The chemical problem at this site is how to cover a hydrophobic patch that has charges all around it. The target is a DUF4939 domain-containing protein from placental mammals, and it presents leucines and aromatic rings close to lysines, arginines and aspartates. We approach it with a 90-residue minibinder. Every structure and effect here comes from computer prediction, with nothing measured.

Here is the target: HPGTGAASSTKHFQLNHWQNPIPFPELFDGDMDKLPEFILQTGSYVYVDEKTFRTDKLKVLFLITRLKGRALQWAMPYIKTDSSLLYDYSCFLNEMKEEFGLGGG

And here is the starting binder: MSEEEEEEDARLEAEIAFLEPDVAHIKEIVERRLAAYLEEKEEGEGESDDEMEKRMRKILSYKMLAGILEEMLEAKRAKRRRRRRRRRRR

Predicted complex (target, then binder):
């Protein structure tokens, strides 16, 4: 038998091993005590993965996929109206802080 | 047709053009990650059922993102079709 020259490489592993080191964000239901960690986790998660989240709109919509309960219901009108806030990540975060956080007045 | 209506049509076309690549981009990521998930599941790489479940939840979240983008794109395309029909009837 001629020798098999098959080099077992990690090419398959490298191509499919795009792992974000930031833990996948847990769902947020509007609990004020959880808001800071939710913002930190979602923000860190999208920041590290620039290939996926290449626009503010993708970052905002991803954040909305992480909502449930009254937080999701609060966000739905922005999607239904294609609000300009969907295109501005930092402004959307400010609105969320006003609604669910200590900035609410 | 007024200048305001022409500007609205141009804006609608630009919005559609900007959404189409994002839809394709996220759908491609979902397909690639699902294929990798299924391949790893068949190989039995020693990951726990708990870890594989977490991976599937991530994939489903990206599918949700793609779904939202698709609905937004279709809503704009439907608006374009309605505006074109209204002008032809006039």

The binder's first helix runs past the target's loop from D49 to R54. Its second lies across target L58, L61 and T65, reaching F24 at one end and I79 and D82 at the other. We compare each variant with the baseline, meaning the best design so far. Replacements always refer to the binder.

We begin with E39A, at a first-helix glutamate that has no lasting contact with the target. Here, predicted binding is essentially unaffected. The alanine makes no contact either, so the interface presumably has little use for this charge. The baseline stays.

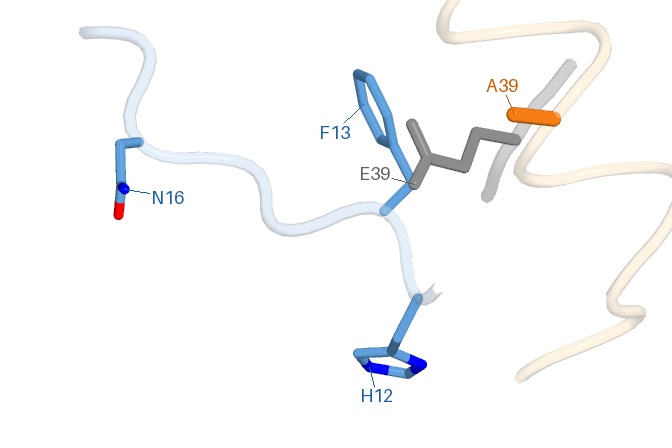
E39A near target H12, F13 and N16, with the old side chain in gray, the new one in orange and target residues in blue. The close-ups each come from a single predicted structure, whose polar contacts are dashed; the description keeps to bonds found in a majority of the models.

Now take L65F, on the second helix, where the leucine rests against target L61. This replacement probably impairs binding severely, the prediction says. No reliable pose emerges, so we have no new contacts to inspect. A rigid ring may be too bulky for the space, and we keep the leucine.

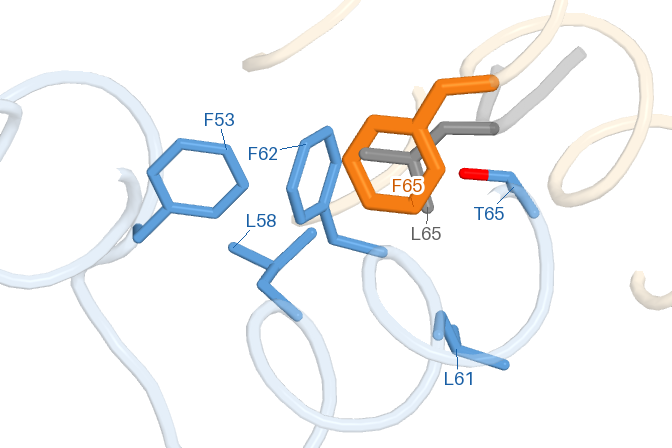
L65F with target F53, L58, L61, F62 and T65.

K58Y/S61K changes two second-helix residues that lie against target F24; the serine also hydrogen bonds to target R66. With this pair, modelled binding appears greatly diminished, and the pose is uncertain. Lysine at 61 would trade a small hydrogen-bonding group for a positive charge near an arginine, though the tyrosine could also be responsible. Neither is kept.

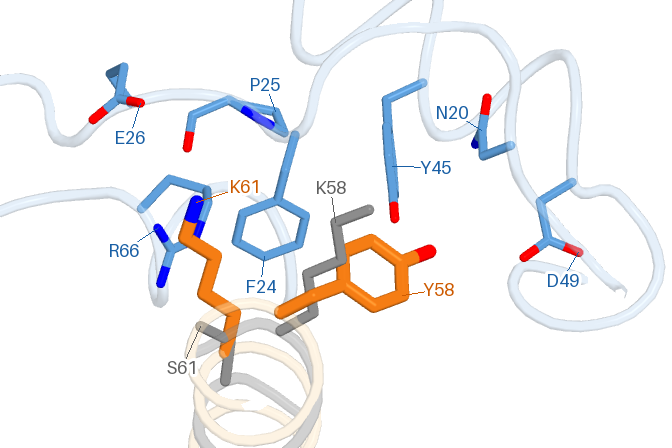
K58Y/S61K laid onto the earlier design's pose, with target residues including F24, Y45 and R66.

Back on the first helix, consider I29N, where the isoleucine packs against target T52. The prediction is a poorer binder than the baseline. The asparagine hydrogen bonds to T52, and so does binder R33. Those bonds apparently fail to repay the lost nonpolar packing, perhaps because polar groups must shed water to form them. Isoleucine stays.

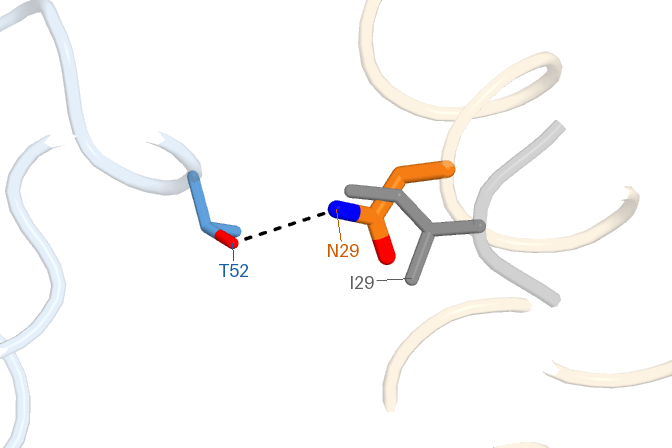
I29N beside target T52.

E39D/L65V/I68V shortens three side chains. Binder E39 has no steady partner, L65 touches target L61, and I68 touches target L61 and I79. Predicted binding suffers badly, with no dependable pose. The valines are the natural suspects, since they remove carbon from the hydrophobic face, but we cannot separate the replacements. We discard all three.

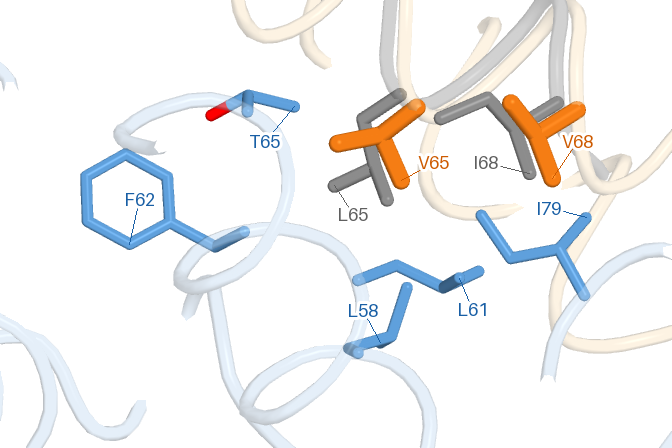
L65V and I68V with target L58, L61, F62, T65 and I79.

Y62F removes a hydroxyl from the second helix. The tyrosine hydrogen bonds to target Y45 and packs against target F53. By the computation, this probably improves binding. The phenylalanine gives up the hydrogen bond but contacts T52, F53 and the target's own F62. I infer that a plain ring settles better into this largely aromatic corner. Y62F enters the baseline.

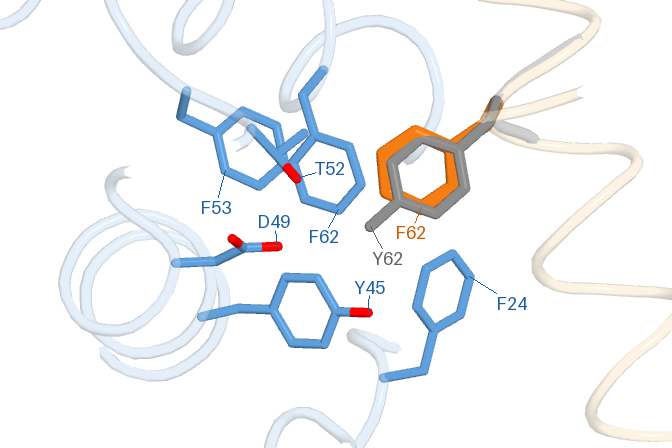
Y62F among target F24, Y45, D49, T52, F53 and F62.

R32M/L65N pairs a first-helix arginine that has no steady contact with the leucine that sits on target L61. In the presence of these replacements, predicted binding appears sharply diminished. The binder adopts a different pose, in which neither new residue holds a contact. An amide probably suits the nonpolar surface around L61 poorly, although R32M is not tested alone. The baseline is unchanged.

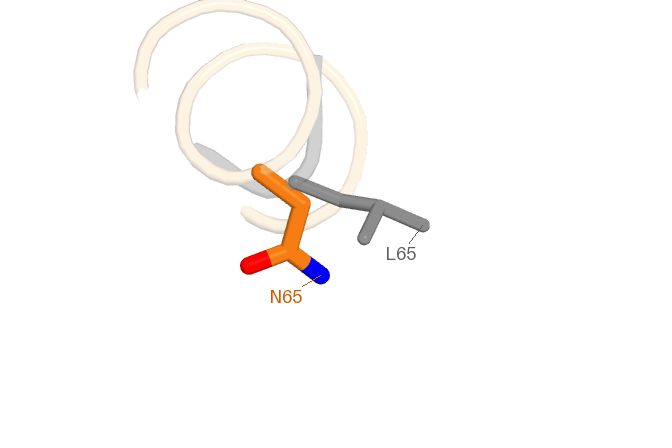
L65N, with the old binder laid onto the new pose and no target residue near enough to draw.

Next comes D22V/K58M/I68Y. In the baseline, binder D22 lies against target L58, K58 against target F24, and I68 against target L61 and I79. We can expect a far poorer binder, and the model finds no convincing placement. Losing an acid near the target's basic residues could hurt, as could crowding at 68, but the cause is unresolved. We carry none forward.

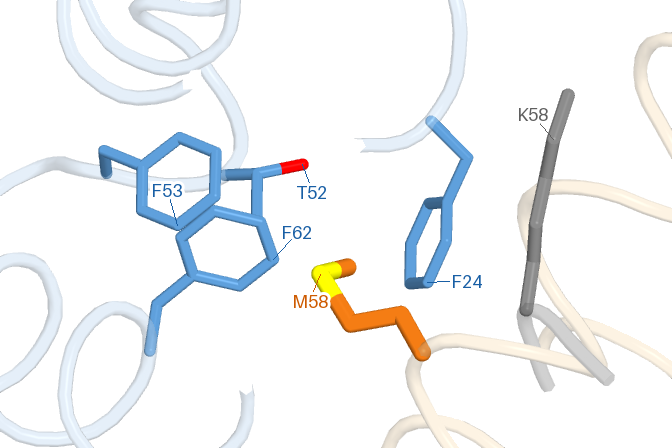
K58M with target F24, T52, F53 and F62.

L69A trims a second-helix leucine that touches target L58 and L61. On this change, computed binding suffers heavily, and the pose is no longer trustworthy. A methyl group probably cannot fill the space against those leucines. Because this replacement comes alone, it is good evidence that the position matters, and L69 stays.

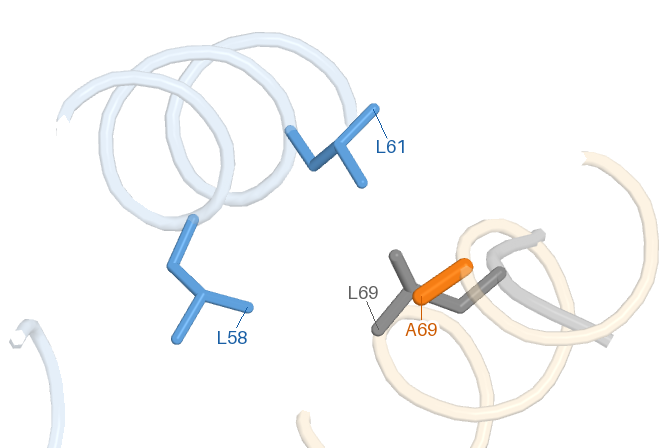
L69A facing target L58 and L61.

With L65M we return to the leucine that meets target L61. This probably makes no real difference to predicted binding. Methionine reaches target L58, L61 and F62. Elsewhere, binder D22 gains a hydrogen bond to target T55 and binder L69 meets target K57, while binder M72 loses target I79. A flexible nonpolar chain seems to fit where a rigid ring does not, but the extra reach brings no net gain, so we retain leucine.

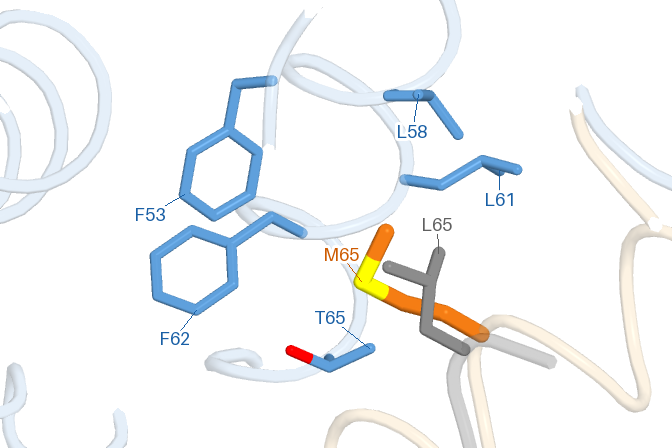
L65M with target F53, L58, L61, F62 and T65.

E28G/E71Y replaces one glutamate on each helix, neither in steady contact with the target. With both in place, modelled binding appears enhanced. The tyrosine packs against target I79, the glycine touches nothing, and binder D22 gains a salt bridge to target K57. Extending the hydrophobic face is a plausible explanation, though we cannot assign the gain to tyrosine alone. Both join the baseline.

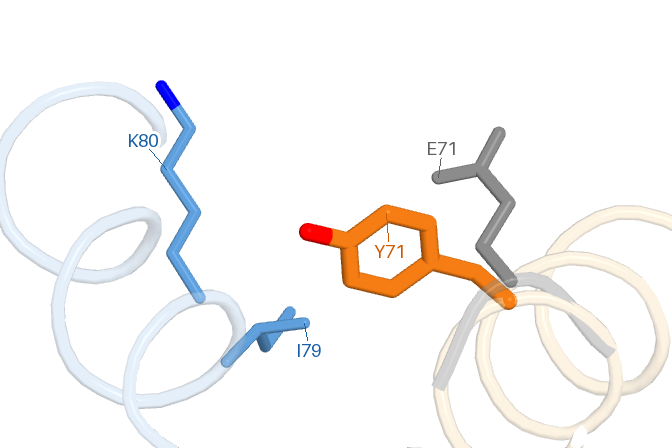
E71Y beside target I79 and K80.

In R33K/L69V, the original arginine only grazes target T52, while the leucine sits against target L58 and L61. The result is predicted to be a poorer binder than the baseline. The lysine has no stable contact, and the valine merely brushes the two leucines. Binder M72 picks up target K57, D82 and L86, but the bridge from binder D22 to target K57 disappears, as does the contact between the two F62 rings. As with alanine, a short side chain at 69 may underfill the space, though R33K could contribute. We keep neither.

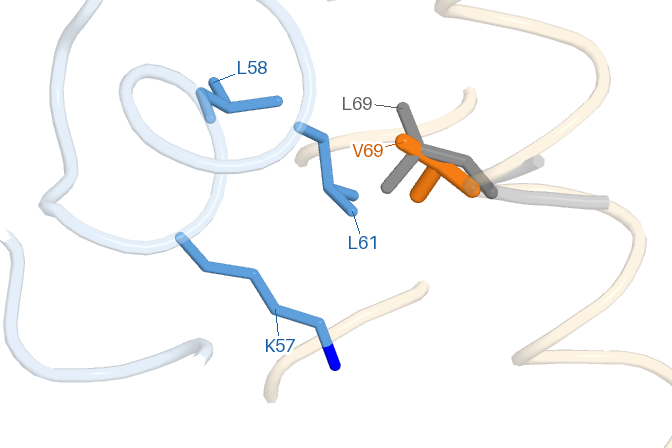
L69V with target K57, L58 and L61.

Consider E39F/R57T/M64R. Binder E39 and R57 have no lasting contacts, and M64, on the second helix, packs against target T65. For this combination, predicted binding improves. The arginine at 64 still lies against T65, presumably using its nonpolar stem, and the other two positions remain out of contact. The contacts do not explain the gain. All three pass into the baseline.

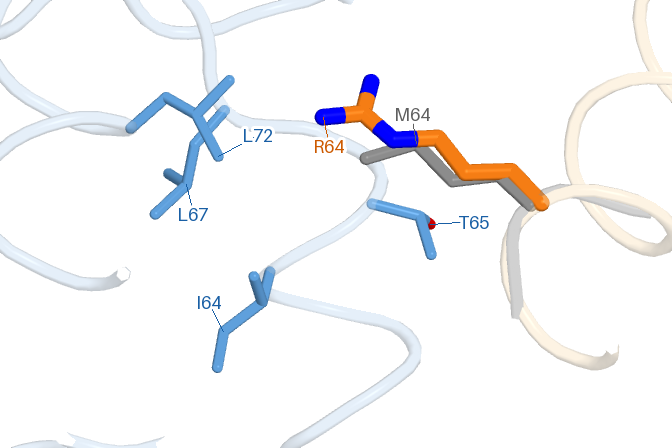
M64R with target I64, T65, L67 and L72.

F62W enlarges the binder ring that now packs against target T52 and F53. In the model, this probably impairs binding. Tryptophan keeps those partners and adds target F62, while binder H25, R64 and L65 gain contacts with target T52, L72 and F62, respectively. So more contact need not mean a better fit. Like tyrosine, tryptophan is larger than phenylalanine and carries a polar group, either of which may be unwelcome here. Phenylalanine stays.

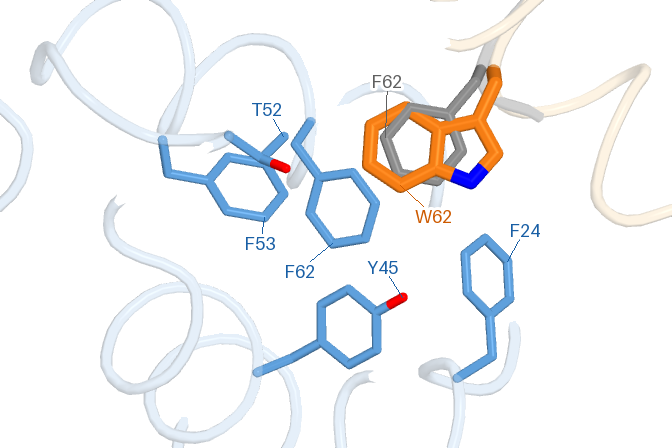
F62W among target F24, Y45, T52, F53 and F62.

H25L/Y71Q/K76T touches both helices. The histidine hydrogen bonds to the backbone of target K51 and T52 and lies against R54, the tyrosine covers target I79, and the lysine pairs with target D82. With these replacements, computed binding appears greatly diminished. Leucine packs against T52 and R54, but its side chain cannot hydrogen bond. The glutamine and threonine hold no contacts, and binder F62 loses target T52. The losses probably add up, in unknown proportions, and we leave the baseline as it is.

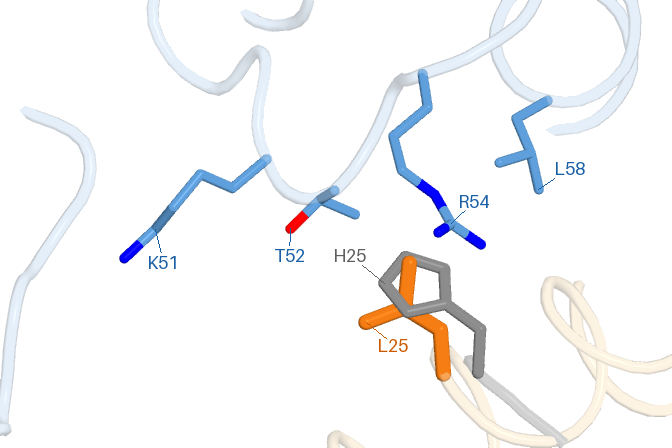
H25L with target K51, T52, R54 and L58.

P21D changes a first-helix proline whose backbone hydrogen bonds to target R54. We can expect a better binder than the baseline. Aspartate preserves that bond and adds a salt bridge to the same arginine. Binder H25 also gains packing on target T52, while binder L19 loses target K57. The charge pairing is the likely reason, although removing a proline may also ease the helix. We keep it.

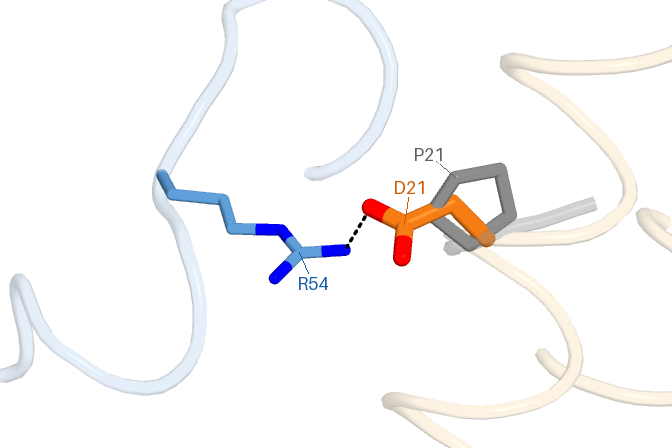
P21D beside target R54.

That gives us the best design overall, P21D/E28G/E39F/R57T/Y62F/M64R/E71Y, with a confidently modelled interface and much better predicted binding than the start.

Its sequence is: MSEEEEEEDARLEAEIAFLEDDVAHIKGIVERRLAAYLFEKEEGEGESDDEMEKRMTKILSFKRLAGILEYMLEAKRAKRRRRRRRRRRR

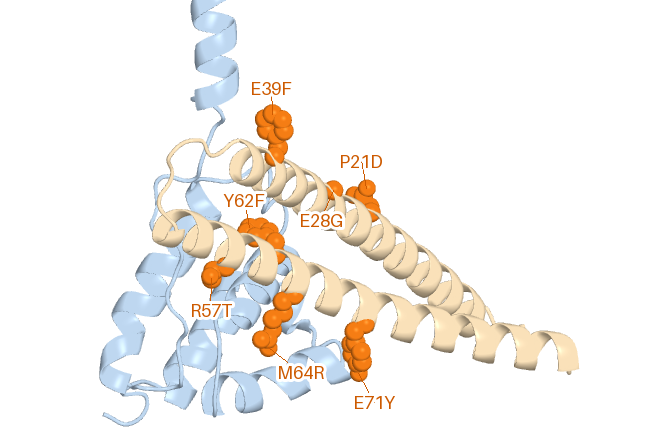
The final complex, with the target in pale blue, the binder in pale orange and side chains that differ from the start as orange spheres.

So what does this target want? The predictions favor a closely fitted nonpolar center on the binder's second helix. That means leucine or methionine at 65 and leucine at 69, against target L61 and its neighbors, with phenylalanine at 62 against target T52, F53 and F62. On the first helix, they favor isoleucine at 29 and an acid at 21 to meet target R54.

Other features have less direct support, because they change only in combinations. On the binder, I68 and Y71 cover target I79, R64 rests on target T65, and K58 and S61 lie against target F24, with the serine bonding to target R66. Around the rim, binder D22 pairs with target R54 and K57, binder H25 bonds to the loop backbone, and binder K76 pairs with target D82.

The predictions argue against shrinking binder position 69, putting phenylalanine at 65, enlarging the ring at 62, or trading the packing at 29 for an amide's hydrogen bond. They also suggest caution with short or polar residues at 65. What they favor is nonpolar side chains of matching size in the middle, with complementary charges at the edge.